# Substitutions in an antibody Fv directed at the chaperone Skp

The site on the molecular chaperone Skp from Bacillota posed a problem of mixed chemistry. Its largely helical surface placed hydrophobic side chains among acidic and basic ones, so a binder had to cover nonpolar patches without burying charges that had no partner. An antibody Fv was varied against it in steps chosen by a script, each applied to the best design so far, called the template. All structures and changes in binding were computed, and none was measured.

Target sequence: MKKAIATALMAAMMTVGTVGASFAAGLGTIDMAALLQKHPNYPKAMAQWRSDVEKAQKDFQDQVKKEKDPKAQQELAQKFNVQLNKQRIELFTPLEKDILEKTKAVKQEKGLDYVVLNGSVVDGQGQDITNDVAAKLK

Starting Fv: VH: EVQLVQSGAEVKKPGSSVKVSCKASGGTSDSLIISWVRQAPGQGLEWMGVIISIIDATNYAQKFQGRVTITADESTSTAYMELSSLRSEDTAVYYCARLHLLLKLLLSWGQGTLVTVSS VL: NFMLTQPHSVSESPGKTVTISCTRSSGSIISNSVQWYQQRPGSAPTTVIYEDFLLASGVPDRFSGSIDSSSNSASLTISGLKTEDEADYYCQSAEGGSAVLVFGGGTKLTVL

Backbone model:
């Protein structure tokens, strides 16, 4: 019932202006890209990622020149690419979790029924809580 | 490391609905972020929508708005995609994929579920 | 919203180099990262390139990705073509601020 009502409430808000205040309280919107950019640990994550890439490229170059077999060279490259992908996911997953947990907290504080991403709302209605979420990021 | 297992193939009549399941296993995260992508025979990949289960947030492609419903059950780590008012052009393989929301990267794909809509 | 346009097909001989383009119709190609997927018949897609140029697990270094902001496009380049490279290739990007993914139309690579 509540999960299906978000779409119906947005349609009702578009057709009936007298419910606008109630709609603002019931539906929130967030901008995930903006929240990532505002996350206090984003600069550190990016710096560490660039460092990880530079180290992996250097280590790969040092090791691959010792390999004559093309299959062994390919396997070595694959090993470093798997490592880099894992490191990238490990660096950014905590930021994702933090943003979503703080979004849940703001949703609860404001008594919102639903949160949608920017671009999901047809008429642009809903309370933009991006800055409220950003304020909770440390 | 997260594996996605989808429900089996289905044959449907025009005008009916289909609900495809996607169960995630092997991960350590309690967050379920699942995107759905379909592919008609001989055609390309078509994004349908996403669910972010922890905040119960969904986003649908405009083409499917009003016909698609994506839901999730966190207790079973399962996402669902329901497509209503089926037509013959909805015949496709339907994939679920785990999304890293911030990187906009599909981390792992389900095996696909063939839905055939025959008139 | 935007579209990603790819050539419908490309073909080339073994040992040669092929480049598959992916042109963004509106907004900048650099506003979001570009992923590339390989799909063989009957299989789910697999990632070849993520974040414009990084190789995914199991992908040989003869695959490379690049961005050209002047043409608002991304490219997948495969050198030293092998018959196992024959597949469909899709680029993918996203809209900023949302979880909306956009796929290119796909390119069928034939290795003669």
């Amino acid at each position: 019932m509540k999960k299906a009502i978000a779409t119906a409430l947005m349609a009702a808000m578009m057709t009936v202006g007298t419910v606008g205040a109630s709609f603002a309280a019931g539906l929130g919107t967030i901008d995930m890209a903006a929240l990532l950019q505002k996350h206090p640990n984003y600069p550190k994550a990016m710096a560490q990622w660039r460092s990880d890439v530079e180290k992996a490229q250097k280590d790969f170059q040092d090791q691959v020149k010792k390999e004559k077999d093309p299959k062994a060279q390919q396997e070595l490259a694959q090993k470093f690419n798997v490592q880099l992908n894992k490191q990238r996911i490990e660096l950014f997953t905590p930021l994702e979790k933090d943003i979503l947990e703080k979004t849940k907290a703001v949703k609860q504080e404001k008594g919102l029924d639903y949160v949608v991403l920017n671009g999901s709302v047809v008429d642009g209605q809903g309370q933009d809580i991006t800055n409220d979420v950003a304020a909770k990021l440390k | 490391e997260v594996q996605l297992v989808q429900s089996g193939a289905e044959v449907k009549k025009p005008g009916s609905s289909v609900k495809v399941s996607c169960k995630a296993s092997g991960g350590t995260s309690d967050s379920l972020i699942i995107s759905w992508v379909r592919q008609a025979p001989g055609q390309g990949l078509e994004w349908m929508g996403v669910i972010i289960s922890i905040i119960d947030a969904t986003n649908y492609a405009q083409k499917f708005q009003g016909r698609v419903t994506i839901t999730a059950d966190e207790s079973t780590s399962t996402a669902y995609m329901e497509l209503s008012s089926l037509r013959s052009e909805d015949t496709a393989v339907y994939y679920c994929a785990r999304l890293h929301l911030l990187l906009k990267l599909l981390l792992s794909w389900g095996q696909g579920t063939l839905v055939t809509v025959s008139s | 919203n935007f579209m990603l346009t790819q050539p419908h097909s490309v073909s080339e001989s073994p040992g040669k180099t092929v480049t598959i383009s992916c042109t963004r119709s509106s907004g900048s190609i650099i506003s979001n990262s570009v992923q590339w997927y390989q799909q063989r018949p009957g299989s789910a897609p697999t990632t070849v390139i993520y974040e414009d140029f990084l190789l995914a697990s199991g992908v040989p270094d003869r695959f490379s990705g690049s961005i050209d902001s002047s043409s608002n496009s991304a490219s997948l380049t495969i050198s030293g073509l092998k018959t196992e490279d024959e597949a469909d290739y899709y680029c993918q990007s996203a809209e900023g601020g949302s979880a909306v993914l956009v796929f290119g139309g796909g390119t069928k690579l034939t290795v003669l």

The prefixes H: and L: mark the binder's heavy and light chains, and residues without a prefix belong to Skp. Numbering is sequential along each chain and follows no antibody scheme.

## H:S31Y

H:S31 in CDR-H1 only grazed L100. Its replacement by tyrosine was predicted to boost binding, and the variant became the template. H:Y31 donated or accepted a hydrogen bond at E96 and lay against K97 and L100. Tyrosine probably suited this mixed surface because its ring could cover aliphatic carbons while its hydroxyl reached the carboxylate.

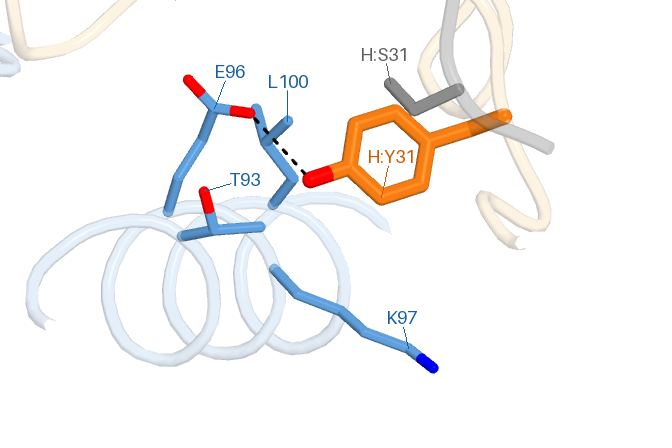
H:S31Y, with the old side chain in gray, the new one in orange, and Skp residues T93, E96, K97 and L100 in blue. Only one of the repeated predictions is pictured each time, with dashes for its possible hydrogen bonds; some don't hold up in repeat predictions, and the text doesn't count them.

## H:L101K and H:L102I

Adjacent CDR-H3 leucines became lysine and isoleucine. H:L101 had contacted M32 and E96, H:L102 had contacted L36, L95 and E96, and both had hydrogen-bonded to E96 through their backbones. Predicted binding was sharply reduced, and the pair was rejected. The variant could not be placed reliably on Skp. A charge beside nonpolar M32 and branching close to the loop backbone were both plausible causes, which this step could not separate.

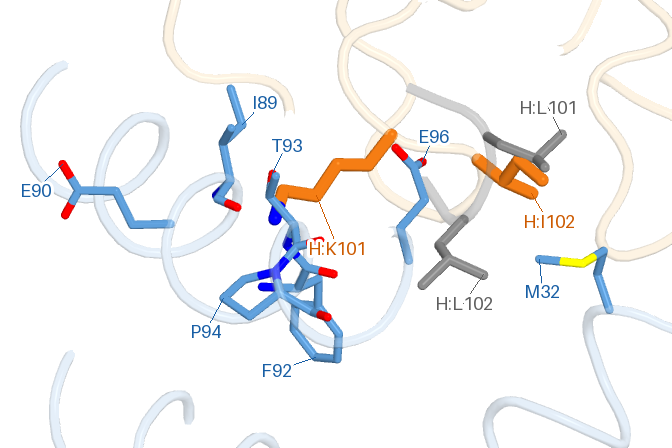
H:L101K and H:L102I laid onto the earlier pose, near M32, F92, T93 and E96.

## L:G97S

Serine replaced L:G97 in CDR-L3, which lay at the fringe of D31, M32, A33 and N118. Predicted binding was essentially unchanged, so the glycine stayed. The serine made the same marginal contacts, and its hydroxyl apparently found no useful partner.

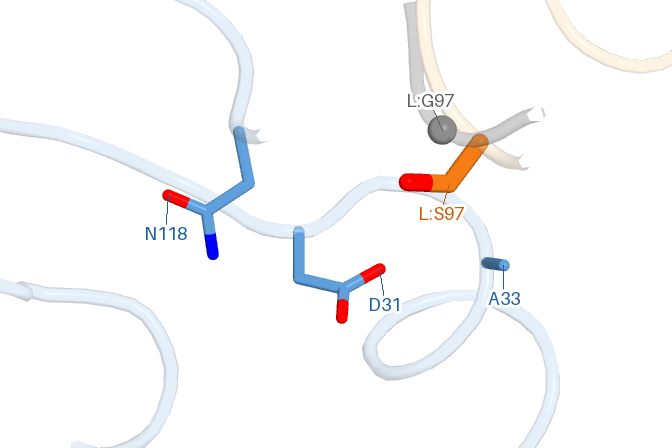
L:G97S beside D31, A33 and N118.

## H:A57M and L:L54I

This step altered H:A57 in CDR-H2, which brushed V115, and L:L54 in CDR-L2, which just reached N81. Together the substitutions were expected to enhance affinity, and both were carried forward. H:M57 rested on the strand residues V115 and V116, while L:I54 met N81 and N85. The added packing seemed to outweigh packing lost between H:I52 and L117, H:N59 and S120, and H:H100 and F92. Neither substitution could be credited alone.

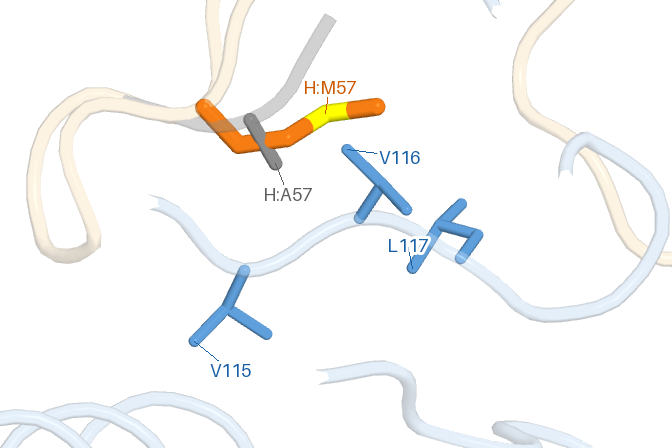
H:A57M beside V115, V116 and L117.

## H:M57I

The new methionine, lying on V115 and V116, was next exchanged for isoleucine. The calculation strongly disfavored this, and methionine was retained. H:I57 kept those contacts and added L117, and H:L103 gained R88, but the backbone of H:I55 lost its hydrogen bond to K107. A rigid, β-branched side chain may have displaced CDR-H2 where flexible methionine could adapt. Touching more of the target did not ensure a better prediction.

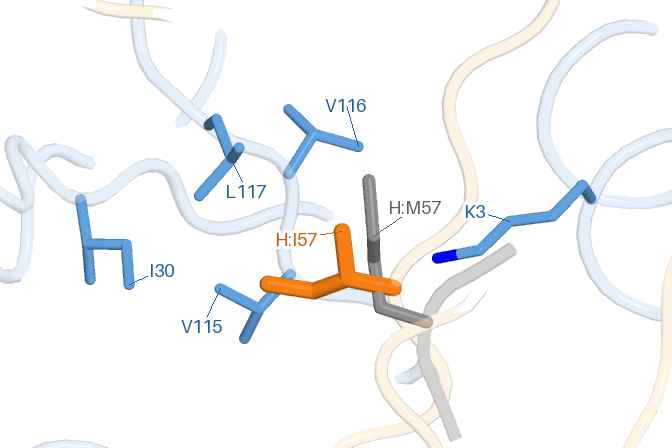
H:M57I with I30, V115, V116 and L117.

## L:E51D and L:S57M

In CDR-L2, aspartate replaced L:E51, which formed a salt bridge with R88, and methionine replaced L:S57, which skimmed V82. The combination was predicted to impair binding and was dropped. Neither new residue held a stable contact. The Fv shifted, breaking the hydrogen bonds from H:H100 to T93 and E96 and from the H:L102 backbone to E96. Aspartate, one methylene shorter, may have failed to reach R88, although the methionine could also have contributed.

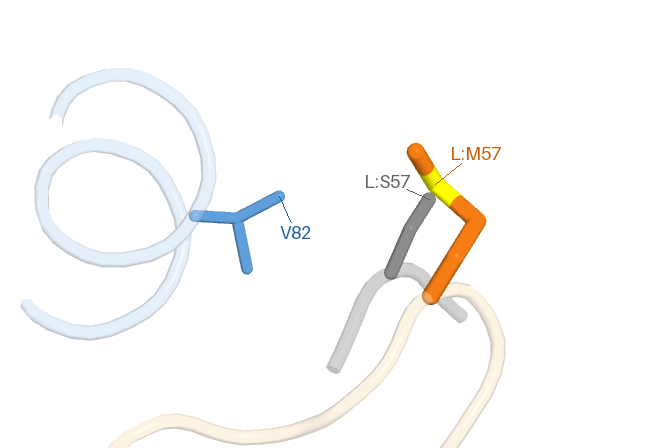
L:S57M near V82.

## H:H100Y

H:H100 in CDR-H3 hydrogen-bonded to T93 and E96 and also leaned on E96. With tyrosine there, predicted binding stayed about level, and the template was kept. H:Y100 lay against I89 in a shifted pose, where H:R98 formed a salt bridge with E96, H:T28 met T93 and H:I52 regained L117. These gains may have offset the loss of the histidine's bonds and of other contacts, including the H:L102 backbone bond to E96.

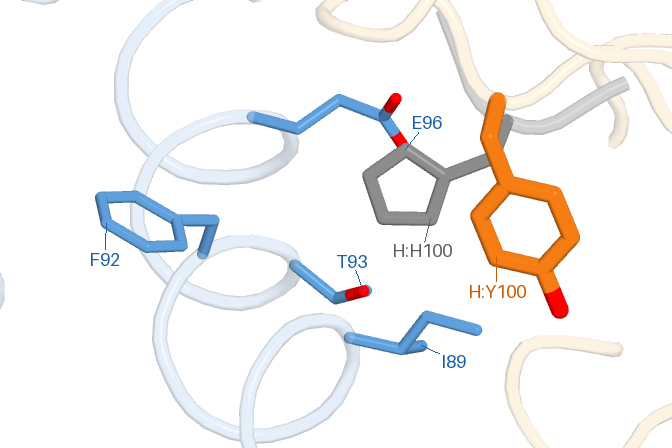
H:H100Y with I89, F92, T93 and E96.

## H:L103Y

Tyrosine was then placed at H:L103, a CDR-H3 residue seated against I89. This was predicted to diminish binding, and leucine remained. The ring contacted R88 instead, H:L102 picked up F92, and H:H100 lost its hydrogen bond to E96. The larger side chain probably fitted the space beside I89 less well.

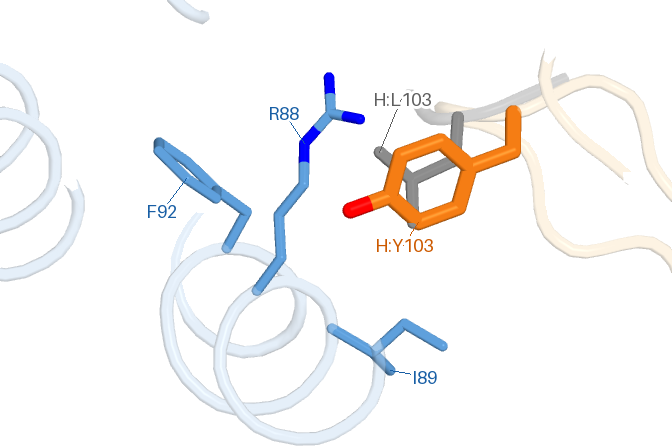
H:L103Y near R88, I89 and F92.

## H:L102Y

H:L102 sat among M32, L36, L95 and E96, with its backbone bonded to E96. Substitution by tyrosine was expected to reduce affinity greatly and was not adopted. H:Y102 kept the backbone bond but packed only against L36, while H:H100 and the H:L101 backbone lost their bonds to E96. The ring was probably too bulky for this hydrophobic recess and disturbed the neighboring loop residues.

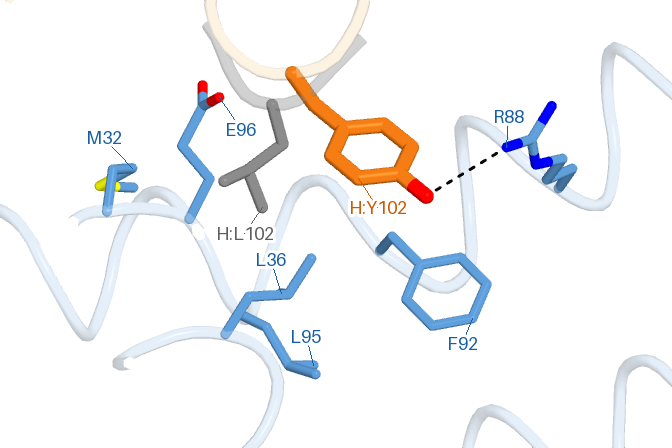
H:L102Y among M32, L36, F92, L95 and E96.

## H:L101R

Arginine replaced H:L101, which in this template touched M32 and L117 and bonded to E96 through its backbone. Predicted binding fell steeply, and the substitution was discarded. No dependable pose emerged, so new contacts could not be assigned. The likely cost was a charged group between nonpolar side chains, an explanation also consistent with the earlier lysine-containing variant.

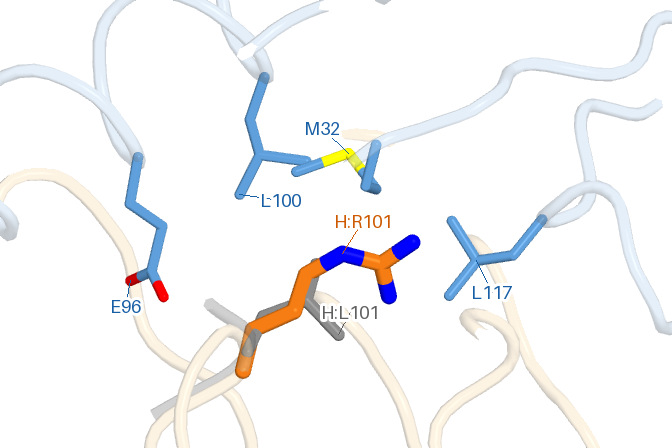
H:L101R laid onto the earlier pose, with M32, E96, L100 and L117.

## H:L102W and L:E51W

Tryptophans replaced both H:L102, in the recess by M32, L36 and L95, and L:E51, the partner of R88. The pair was predicted to impair binding severely, leaving the template as it was. The position of the Fv became uncertain. Crowding of the recess, removal of the salt bridge, or both could have been responsible.

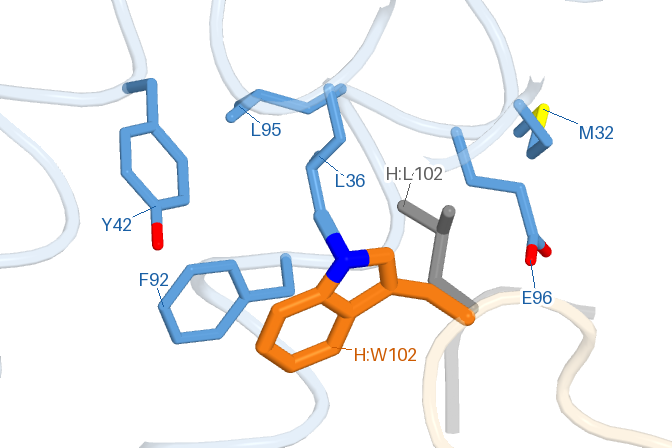
H:L102W with M32, L36, Y42, F92, L95 and E96.

## H:L102H and L:Y50N

The same leucine became histidine, while the framework residue L:Y50, which rested on N85, became asparagine. This variant was heavily disfavored by the calculation and was set aside. H:H102 touched only L36, and L:N50 had no lasting contact. As the pose moved, L:S98 met G119, but H:H100 lost its bond to T93 and H:L103 left I89. A polar ring may have suited the recess poorly, though its effect could not be separated from the loss of the tyrosine.

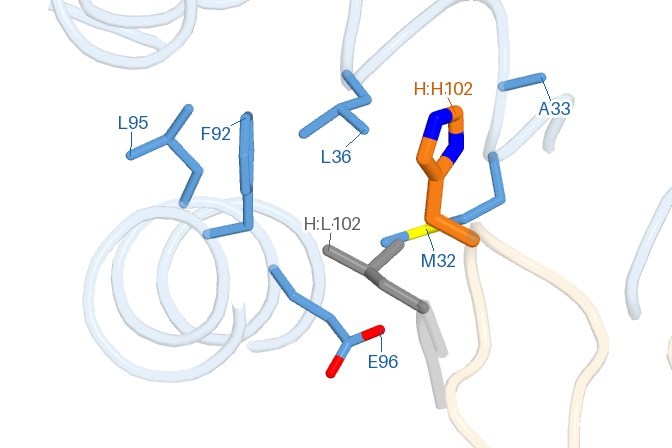
H:L102H near M32, L36, F92, L95 and E96.

## H:L102M

Methionine alone was substituted for H:L102, again starting from contacts with M32, L36, L95 and E96. Predicted binding was much reduced, so leucine was kept. H:M102 retained L36 and E96 but traded M32 and L95 for F92, and H:H100 lost its hydrogen bond to E96. Hydrophobicity was evidently not sufficient, and the longer side chain may have unsettled the loop.

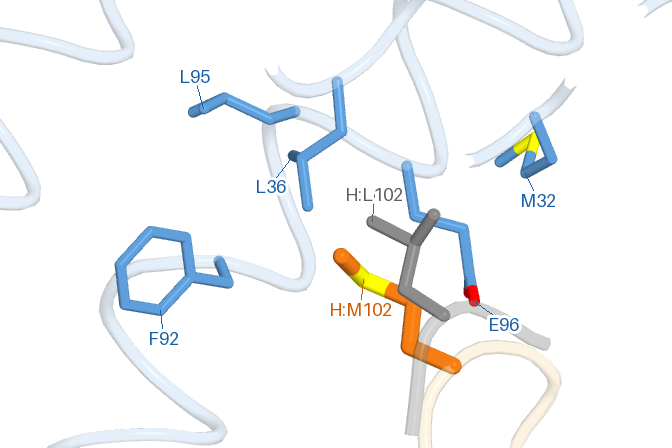
H:L102M among M32, L36, F92, L95 and E96.

## H:I55W and H:L102M

That methionine substitution in the recess was next combined with tryptophan at H:I55, a CDR-H2 residue that lay on T103 and K104 and bonded to K107 through its backbone. The combination was predicted to diminish binding markedly and was rejected. H:W55 reached I30, L100, T103 and L117 and hydrogen-bonded to the L100 backbone, while H:M102 packed only against L36 and E96. The salt bridge from H:D30 to K97, the bond from H:Y31 to E96 and the contact of H:I52 with L100 were lost. Because H:L102M had been strongly disfavored alone, the tryptophan's own effect remained unknown.

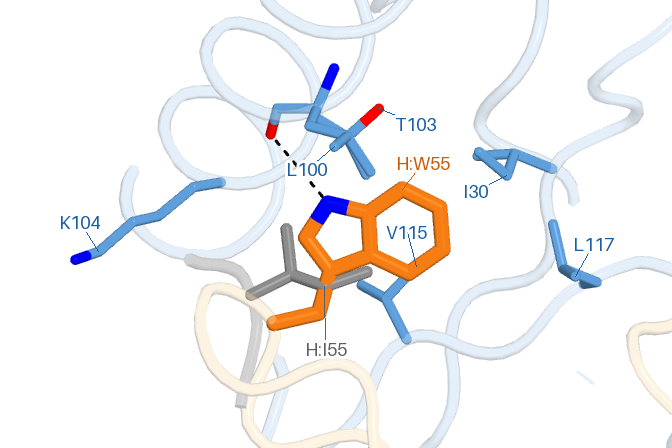
H:I55W with I30, L100, T103, K104 and L117.

## L:A56G

L:A56 in CDR-L2, in faint contact with Q78, was trimmed to glycine. The calculation showed no clear preference, and alanine stayed. Glycine made no persistent contact, although H:H100 gained F92 and H:L107 gained I89. The methyl group appeared to contribute little.

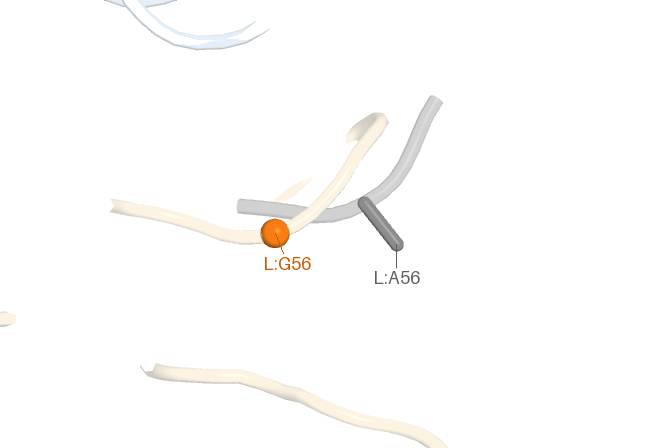
L:A56G, with no Skp residue close enough to be drawn.

## H:L105S

Serine replaced H:L105, a CDR-H3 residue with no stable contact to Skp. Predicted binding was greatly improved, and the variant became the template. The serine did not engage Skp either, but the pose shifted. H:R98 formed a salt bridge with E96, H:T28 met T93 and H:I52 met L117, while H:Y31 left L100, L:Y50 stopped packing against N85 and H:L102 lost its backbone bond to E96. The effect was presumably indirect, perhaps through the shape of the loop. Contacts alone did not explain it, since the same gains had accompanied the neutral H:H100Y.

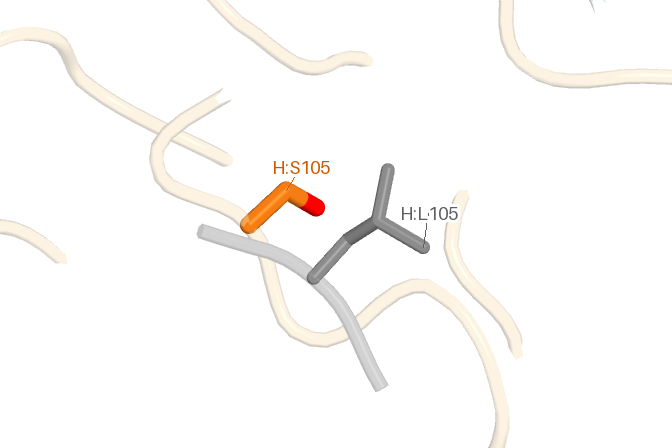
H:L105S, with no Skp residue near enough to appear.

## H:L102G

The side chain of H:L102, still against M32, L36, L95 and E96, was removed by substitution with glycine. Predicted binding was about the same, and the template was retained. H:G102 only grazed L36 and E96, and H:H100 lost its contact with F92 and its bonds to T93 and E96. This suggested that the earlier penalties at this position arose more from ill-fitting side chains than from the loss of leucine. Alternatively, the template carrying H:S105 may have depended less on the recess.

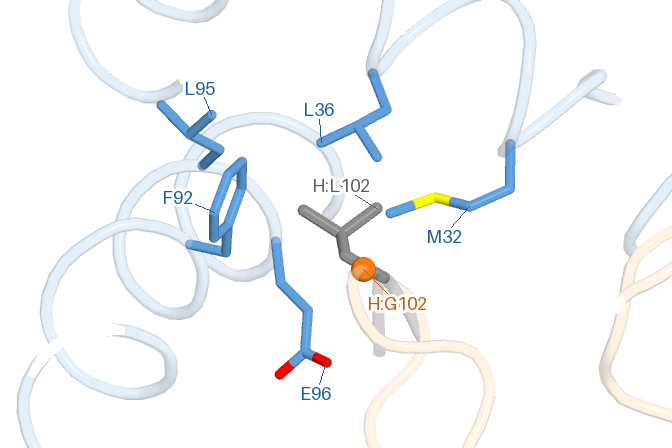
H:L102G beside M32, L36, F92, L95 and E96.

## The resulting design

The best design carried H:S31Y, H:A57M, H:L105S and L:L54I. It was predicted to bind far better than the starting Fv, and its interface was modelled with confidence.

Final Fv: VH: EVQLVQSGAEVKKPGSSVKVSCKASGGTSDYLIISWVRQAPGQGLEWMGVIISIIDMTNYAQKFQGRVTITADESTSTAYMELSSLRSEDTAVYYCARLHLLLKSLLSWGQGTLVTVSS VL: NFMLTQPHSVSESPGKTVTISCTRSSGSIISNSVQWYQQRPGSAPTTVIYEDFILASGVPDRFSGSIDSSSNSASLTISGLKTEDEADYYCQSAEGGSAVLVFGGGTKLTVL

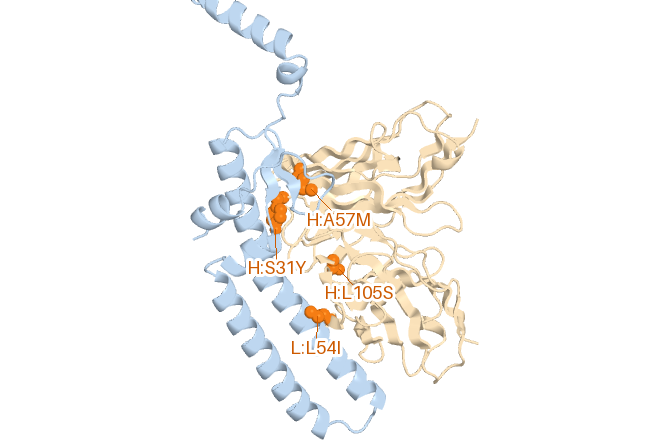
The final complex, with Skp in pale blue, the Fv in pale orange and the side chains that differ from the start as orange spheres.

## What the predictions favored

The predictions favored a binder that surrounded E96 with polar partners and covered the adjoining surface with aliphatic side chains. H:Y31, H:R98, H:H100 and the H:L101 backbone engaged E96, and the acidic H:D30 and L:E51 paired with K97 and R88. Leucines H:L101 to H:L103 covered M32, L36, I89, F92 and L95, while the CDR-H2 isoleucines gathered around L100. Beside the strand at V116 and L117, flexible H:M57 was much preferred to isoleucine. Backbone groups in and near CDR-L2 added hydrogen bonds to Q78, N81 and N85.

The calculation disfavored a positive charge in place of H:L101, tyrosine in place of H:L103, and tyrosine or methionine in place of H:L102, where glycine was tolerated in the final template. Variants that altered L:E51 also fared poorly, though each carried another substitution. Overall, the predictions favored compact nonpolar side chains where CDR-H3 met Skp, a tyrosine reaching E96 from CDR-H1, and a small polar residue, H:S105, at a loop position that made no lasting contact with the target.